A nanobody against the dehydratase FabZ

A lone glutamate, set in a helix among largely nonpolar neighbors, was the most distinctive residue of this binding site. It belonged to 3-hydroxyacyl-[acyl-carrier-protein] dehydratase FabZ from Planctomycetaceae, an enzyme of bacterial fatty acid synthesis. All structures here were computed, and every effect came from comparing predicted interfaces, with nothing measured.

Target sequence: MDQEQIKECIPHRDPFLWIDEVLELSENNIHATTYINPDLPVFQGHYPDFPIMPGVLQIEMALQAGAILISRKHALEADKVPVATRINNVKFKHMVRPGDTANVYVEVTERLKDTFYMTGKIVVDGQTCTRLDFAATATDSPG

Starting nanobody: QVQLQESGGGLVQAGGSLRLSCAASGNIFSIYVMGWYRQAPGKEREFVAAILERILGIYADSVKGRFTISRDNAKNTVYLQMNSLKPEDTAVYYCASLLVGYWGQGTQVTVSS

Predicted complex (target, then binder):
Amino acid sequence: MDQEQIKECIPHRDPFLWIDEVLELSENNIHATTYINPDLPVFQGHYPDFPIMPGVLQIEMALQAGAILISRKHALEADKVPVATRINNVKFKHMVRPGDTANVYVEVTERLKDTFYMTGKIVVDGQTCTRLDFAATATDSPG
Amino acid sequence: QVQLQESGGGLVQAGGSLRLSCAASGNIFSIYVMGWYRQAPGKEREFVAAILERILGIYADSVKGRFTISRDNAKNTVYLQMNSLKPEDTAVYYCASLLVGYWGQGTQVTVSS
């Protein structure tokens, strides 16, 4: 799944679109990738002399991968989009750095009506850098 | 170019409340992922709270249940409501636009016992 297909699944657009490619997609699991471009504006301030990808933006990568999975595999009503509503149990184990390729894994663990419960992790070079639990709810698209 | 202006800091007794504001100007995309960080003297800057997906708040464990982050898109302003303040909350509080890596100048919060 390339970026054009990703844009069909979720409303996010540059500079807010963090998912470059989906490598694997099944009923309850997604494996996506994003390249951590050294030229990203965030590295101007986070941090001078030692750039690292903010943990909050890593969480956003997982949220977007989860939204793709829900949109493609879980049949939403027309004009509904998944919106993250809860985040839990976030752990930052290793830094994600400019030049890394982040592997984003998300699994749907439960669905209750329009709410999807998921686990996510960010993996670089076989190491889990970040893991979280989160929930998304299908809501009406704005406008 | 993004400019961030913090306000609302000051001196408060333990158990009190403060509301910090961060007014953003420039590119409106800069407020999509906003965070609050704090730094006490002699310590590293630490994460406090962030707002994602317009309404989703993420909090450090030390402030969860006491602090609330919110956004007013019409004013391009992010707020940090701080309740039940403790002396260990004493720090300079910085807002940040995490998509573009810009920081505000900081506002001092001092919580006396």

Numbering runs sequentially along each chain and follows no antibody scheme. The target's glutamate was E60, and the binder's E53 lay close to it. The rest of the site comprised helical residues such as P41, G45, V56, L57 and I59, a strand from A84 to I87, and loops bearing H12, P15, F16 and W18.

Round 1. L56S+L98M came out far behind the starting design in the prediction. The binder's L56, in CDR2, had lain along the target's strand from A84 to I87, and its L98, in CDR3, had rested on the target's V56. The variant could not be placed reliably on the target. Serine gives up most of leucine's nonpolar surface, a plausible cost, but the methionine may have contributed too.

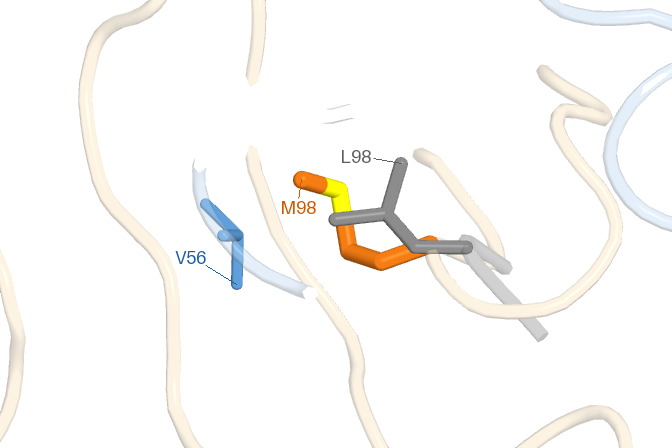
L98M near the target's V56, with the variant laid onto the earlier pose; in close-ups the old side chain is gray, the new one orange and the target's residues blue. Only one of the repeated predictions is pictured each time, with dashes for its possible hydrogen bonds; the description keeps to bonds found in a majority of the models.

Round 2. The predicted effect of L52I+L56I was negative. These CDR2 leucines had touched the target's V56 and its strand, respectively, and without them the binding position became uncertain. Isoleucine has the same size as leucine but branches nearer the backbone, so shape may have mattered at one or both positions.

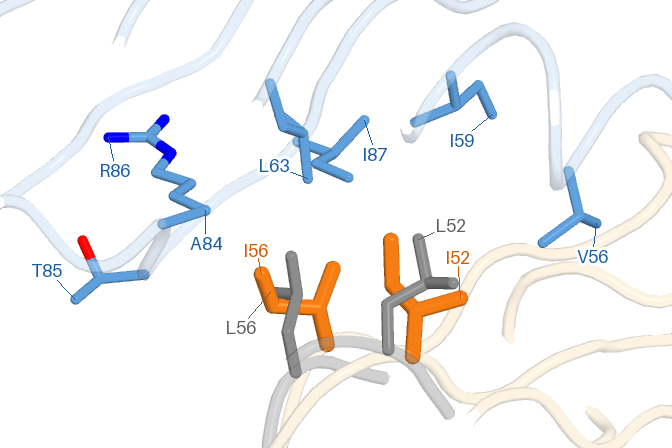
L52I+L56I beside the target's V56, I59, L63 and A84 to I87.

Round 3. V100F left predicted binding about the same and was not kept. The CDR3 valine had sat against the target's P41, whereas phenylalanine only grazed P41 and V42. The binder's F29 also lost contact with the target's P15. The larger ring apparently found nothing useful to fill.

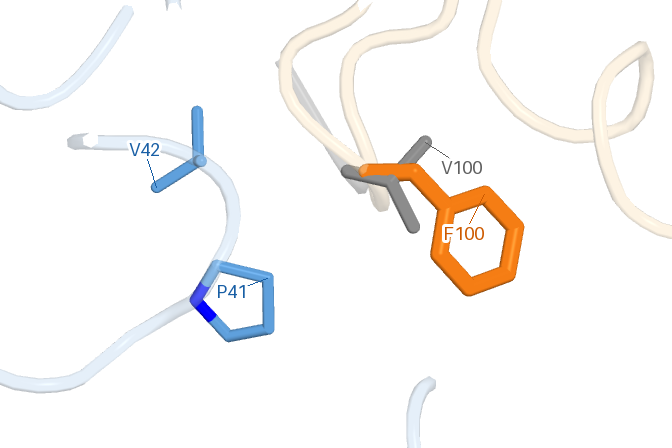
V100F next to the target's P41 and V42.

Round 4. L98I+G101L was predicted to weaken binding greatly. In CDR3, L98 had contacted the target's V56, while G101 had made a backbone-to-backbone hydrogen bond with the target's G45. No dependable arrangement emerged for the variant. A bulky nonpolar group at 101 may have disturbed that close approach, although the new branching at 98 could also have been responsible.

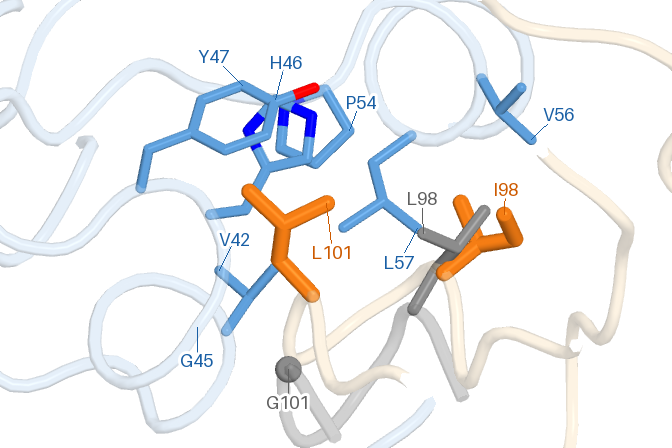
L98I+G101L laid onto the earlier pose, near the target's G45, H46, Y47, P54 and V56.

Round 5. I58V made essentially no difference in the prediction, so the starting sequence remained the best design so far. This CDR2 isoleucine had reached the target's I59 and I87, and the shorter valine retained only I59. The reach to I87 therefore seemed dispensable, at least while the side chain stayed nonpolar.

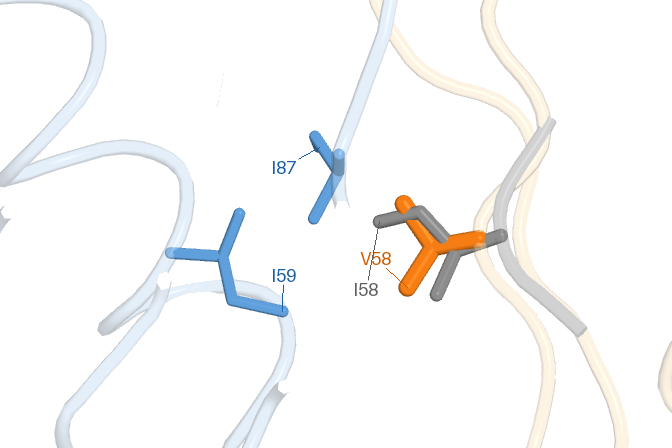
I58V with the target's I59 and I87.

Round 6. V33I+E53G came out behind in the prediction. The binder's V33, in CDR1, had leaned on the target's L57, and E53, in CDR2, had been near the like charge of the target's E60. Removing that charge might have been expected to help, yet the variant had no well-defined placement. Glycine may have loosened the loop, or isoleucine may have crowded L57.

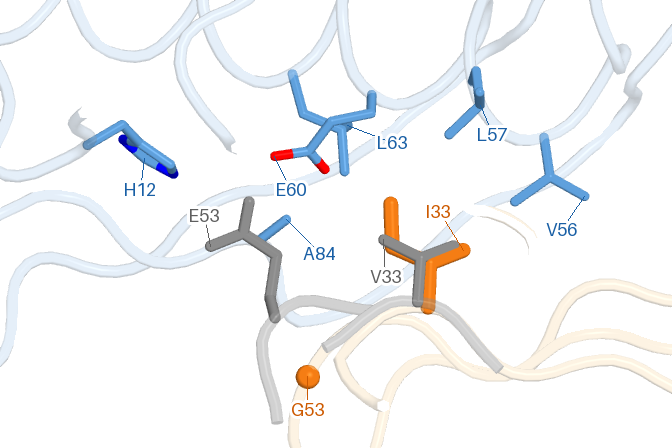
V33I+E53G among the target's H12, V56, L57, E60, L63 and A84.

Round 7. For M34T+G101N the predicted effect was positive, and the pair was carried forward. Binder position 34, in CDR1, had no persistent target contact with either residue. At 101, glycine had bonded only to the target's G45, whereas asparagine hydrogen-bonded to the backbones of P41 and G45 and lay against P41 and Q44. A small amide suits such exposed backbone groups, making N101 the likelier contributor, though it was not tested alone.

The surrounding contacts shifted too. The binder's Y37 met the target's H46, and its L98 moved from the target's V56 to P54. Its L52 left V56, and its W103 lost a hydrogen bond to G45.

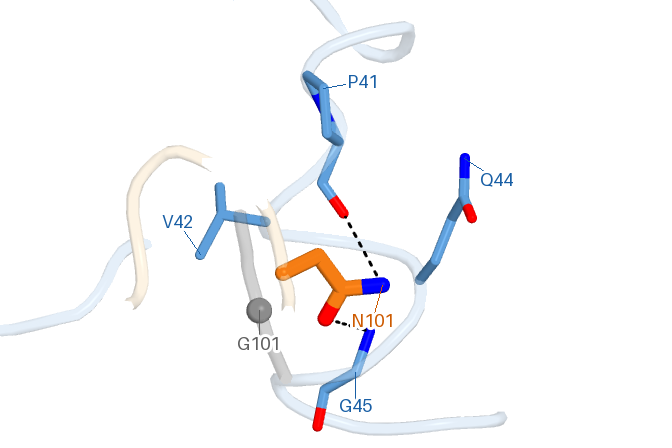
G101N beside the target's P41, V42, Q44 and G45.

Round 8. Against this new best design so far, F29L+L56I was predicted to weaken binding. In CDR1, F29 had touched the target's F16, which leucine did not consistently reach, although the binder's V33 now did. At 56, isoleucine kept the target's A84 and I87 but exchanged R86 for T85. Either the lost aromatic contact or the altered fit on the strand could have explained the decline.

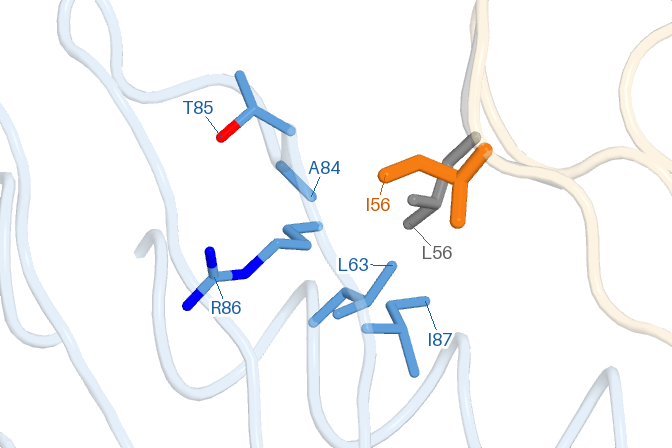
L56I along the target's A84 to I87, with L63 also drawn.

Round 9. L99V came out ahead in the prediction and joined the best design so far. The CDR3 leucine had contacted the target's F16 and W18, and valine kept both while adding P15. Meanwhile the binder's F29 lost its contact with F16. As the only replacement, valine could be credited with the gain, perhaps because a compact side chain let CDR3 settle closer to this ring-rich loop.

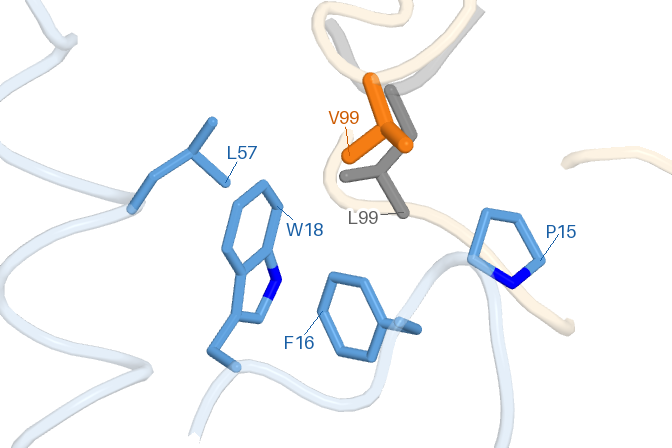
L99V with the target's P15, F16, W18 and L57.

Round 10. I28T+V33G had a strongly negative predicted effect. Neither residue at binder position 28, in CDR1, engaged the target steadily. V33, however, had sat against both F16 and L57 of the target, and glycine merely brushed F16. A new contact between the binder's E53 and the target's A84 did not compensate. The loss of nonpolar filling at 33 was the more probable cause.

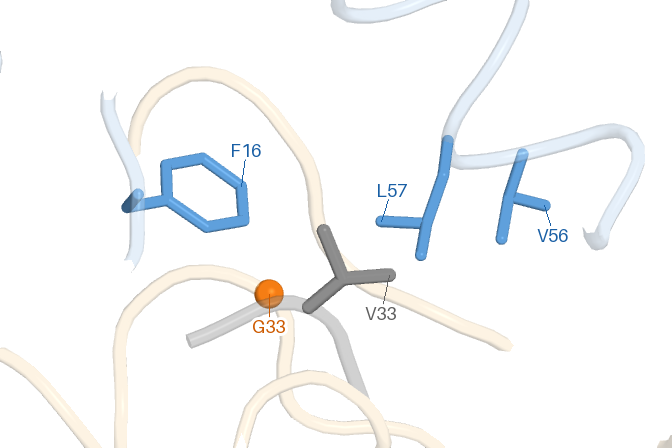
V33G near the target's F16, V56 and L57.

Round 11. Y32F fell behind the best design so far in the prediction. Neither the tyrosine nor the phenylalanine held a lasting contact with the target at this stage, so the contacts did not explain the result. The missing hydroxyl may have helped organize CDR1.

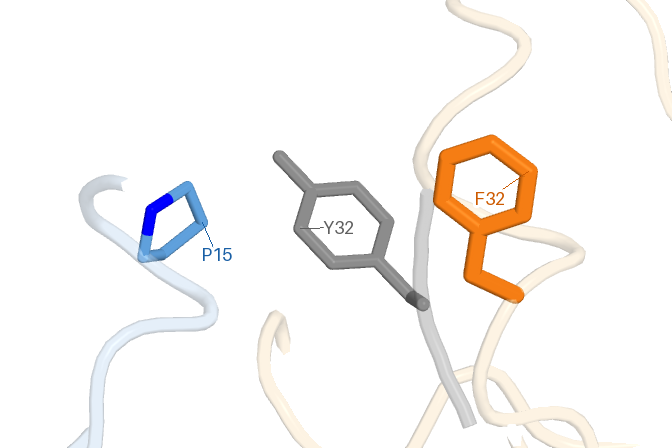
Y32F near the target's P15.

Round 12. I55P+I58R was predicted to weaken binding sharply. The binder's I55 had made no regular target contact, while I58 had rested on the target's V56 and I87. The variant's position on the target was left unresolved. Arginine would bring a long, charged group to a greasy patch, and proline could have distorted the CDR2 backbone, so either might have done the damage.

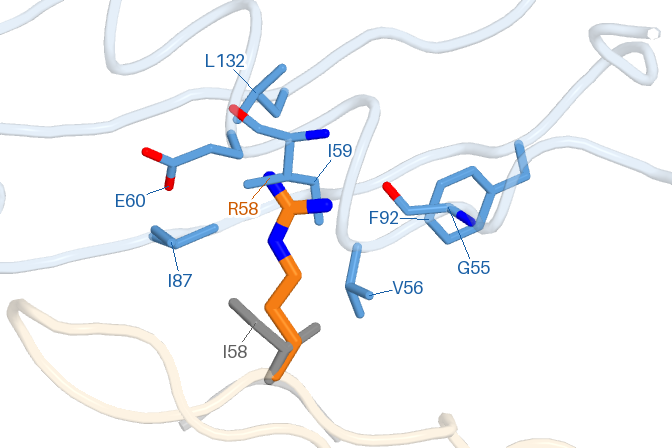
I58R laid onto the earlier pose, among target residues including V56, I59, E60 and I87.

Round 13. With Y32L+E53G, the predicted effect was negative. Leucine at binder position 32 gained a contact with the target's F16 that tyrosine had lacked. The binder's E53 had lightly touched the target's H12 and F16, and glycine touched neither consistently. An added hydrophobic contact was thus no guarantee of improvement, and it remained unclear which replacement was costly.

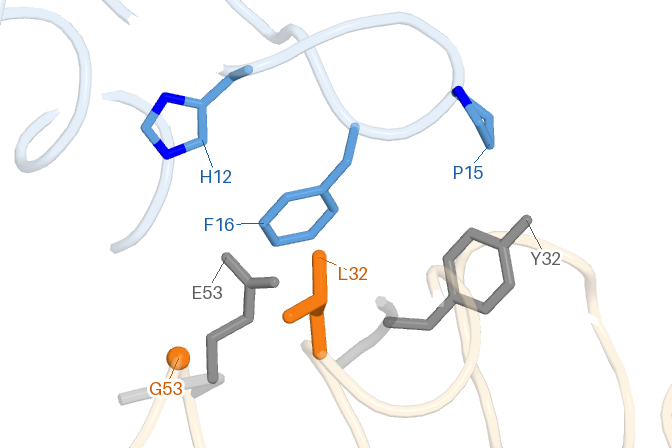
Y32L+E53G beside the target's H12, P15 and F16.

Round 14. I28T+I31V was predicted to strengthen binding and became part of the best design so far. The binder's I31 had only skimmed the target's F16, and neither new CDR1 residue contacted the target steadily. The gains appeared in CDR2, where L52 and E53 now lay against the target's E60. Smaller CDR1 side chains may have let the binder seat differently, though the contacts gave no direct explanation. The presence of I28T here also pointed toward V33G as the liability in round 10.

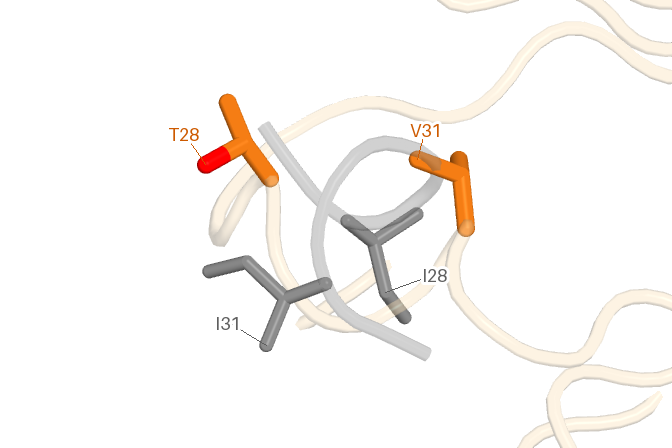
I28T+I31V, with the old binder laid onto the new pose and no target residue near enough to draw.

Round 15. Y32W+E53T came out far behind in the prediction. The binder's Y32 had by now been touching the target's F16, and tryptophan lay on P15 instead. E53 had hydrogen-bonded to the target's H12 and pressed against E60 despite their like charges, whereas threonine only grazed A84. Elsewhere, the binder's L52 lost E60 and its I58 lost the target's V56; its L56 traded T85 for R86, and its V99 gained W18. The lost hydrogen bond and the bulkier ring were both plausible causes.

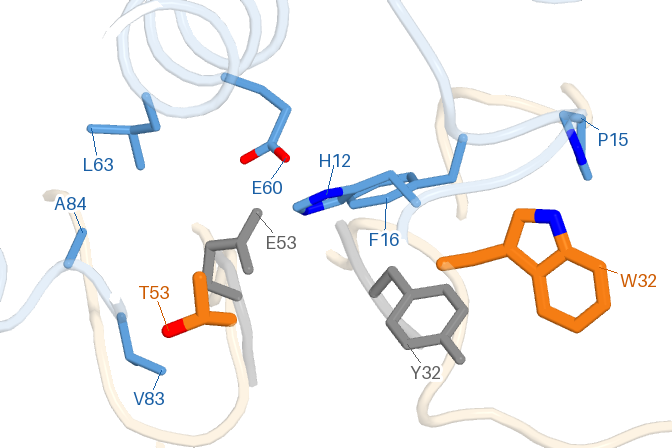
Y32W+E53T among target residues including H12, P15, F16, E60 and A84.

Round 16. The predicted effect of E53R+V99F was strongly negative. Arginine at binder position 53 formed a salt bridge with the target's E60 and contacted L63, but gave up the hydrogen bond to H12. Phenylalanine at 99 kept the target's P15 and F16 and added W18. The binder's V33 and L56 also gained contacts, with the target's V56 and R86 respectively. These attractive-looking additions did not account for the decline. The H12 bond may have mattered more than charge pairing, or the ring may have been too bulky where valine had outperformed leucine.

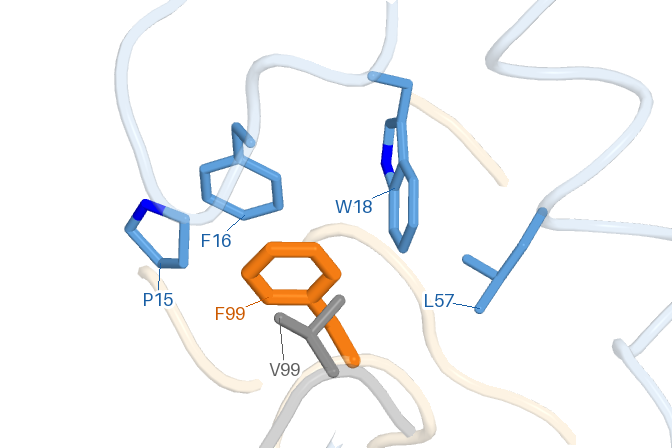
V99F with the target's P15, F16, W18 and L57.

Round 17. V33K+L56F was predicted to weaken binding severely. The binder's V33 had touched the target's F16 and L57, and its L56 had covered A84, T85 and I87. The variant found no convincing placement. Lysine would put a charge against hydrophobic residues, and phenylalanine may have fitted poorly on the strand, but their effects could not be separated.

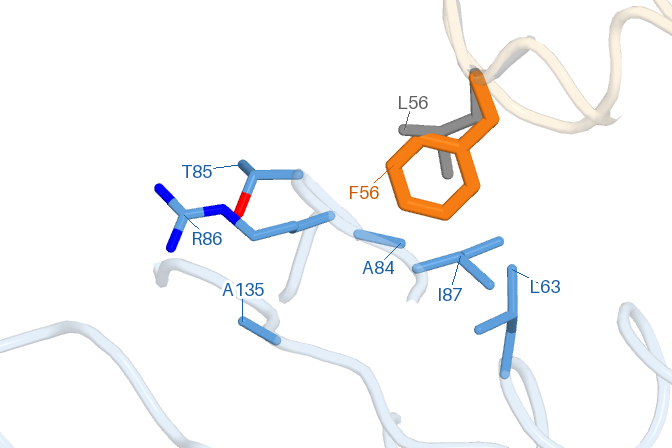
L56F laid onto the earlier pose, near the target's L63, A84 to I87 and A135.

The best design overall was that of round 14, carrying I28T+I31V+M34T+L99V+G101N. It came out far ahead of the start in the prediction, and its modelled interface was of moderate confidence.

Final nanobody: QVQLQESGGGLVQAGGSLRLSCAASGNTFSVYVTGWYRQAPGKEREFVAAILERILGIYADSVKGRFTISRDNAKNTVYLQMNSLKPEDTAVYYCASLVVNYWGQGTQVTVSS

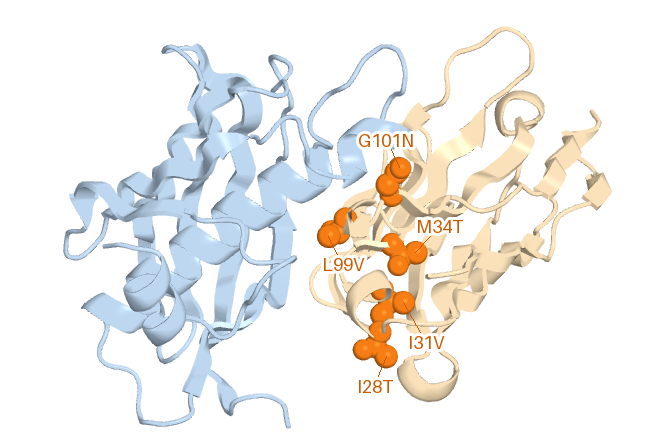
The final complex, with the target pale blue, the binder pale orange and the side chains that differ from the start as orange spheres.

For this target, the predictions favored modestly sized aliphatic side chains on the nonpolar patches. The binder's V33 and V99 flanked the target's F16, and its L56 lay along the strand. Its I58, where valine was tolerated, met the target's V56, I59 and I87, while L52 rested on I59 and E60, and L98 on P54. Framework residues added support, with F47 on the target's V56, Y37 hydrogen-bonded to H46, R45 on Y47 and W103 on G45.

Polar groups were favored where they had a partner: N101 at the backbone of the target's G45, and E53 at its H12, even beside E60. Tyrosine was preferred at binder position 32, and the smaller T28 and V31 were favored together outside the interface. The predictions argued against charges at 33 or 58, glycine at 33, large rings at 56 or 99, and giving up L56 or E53, although those warnings all rested on paired replacements.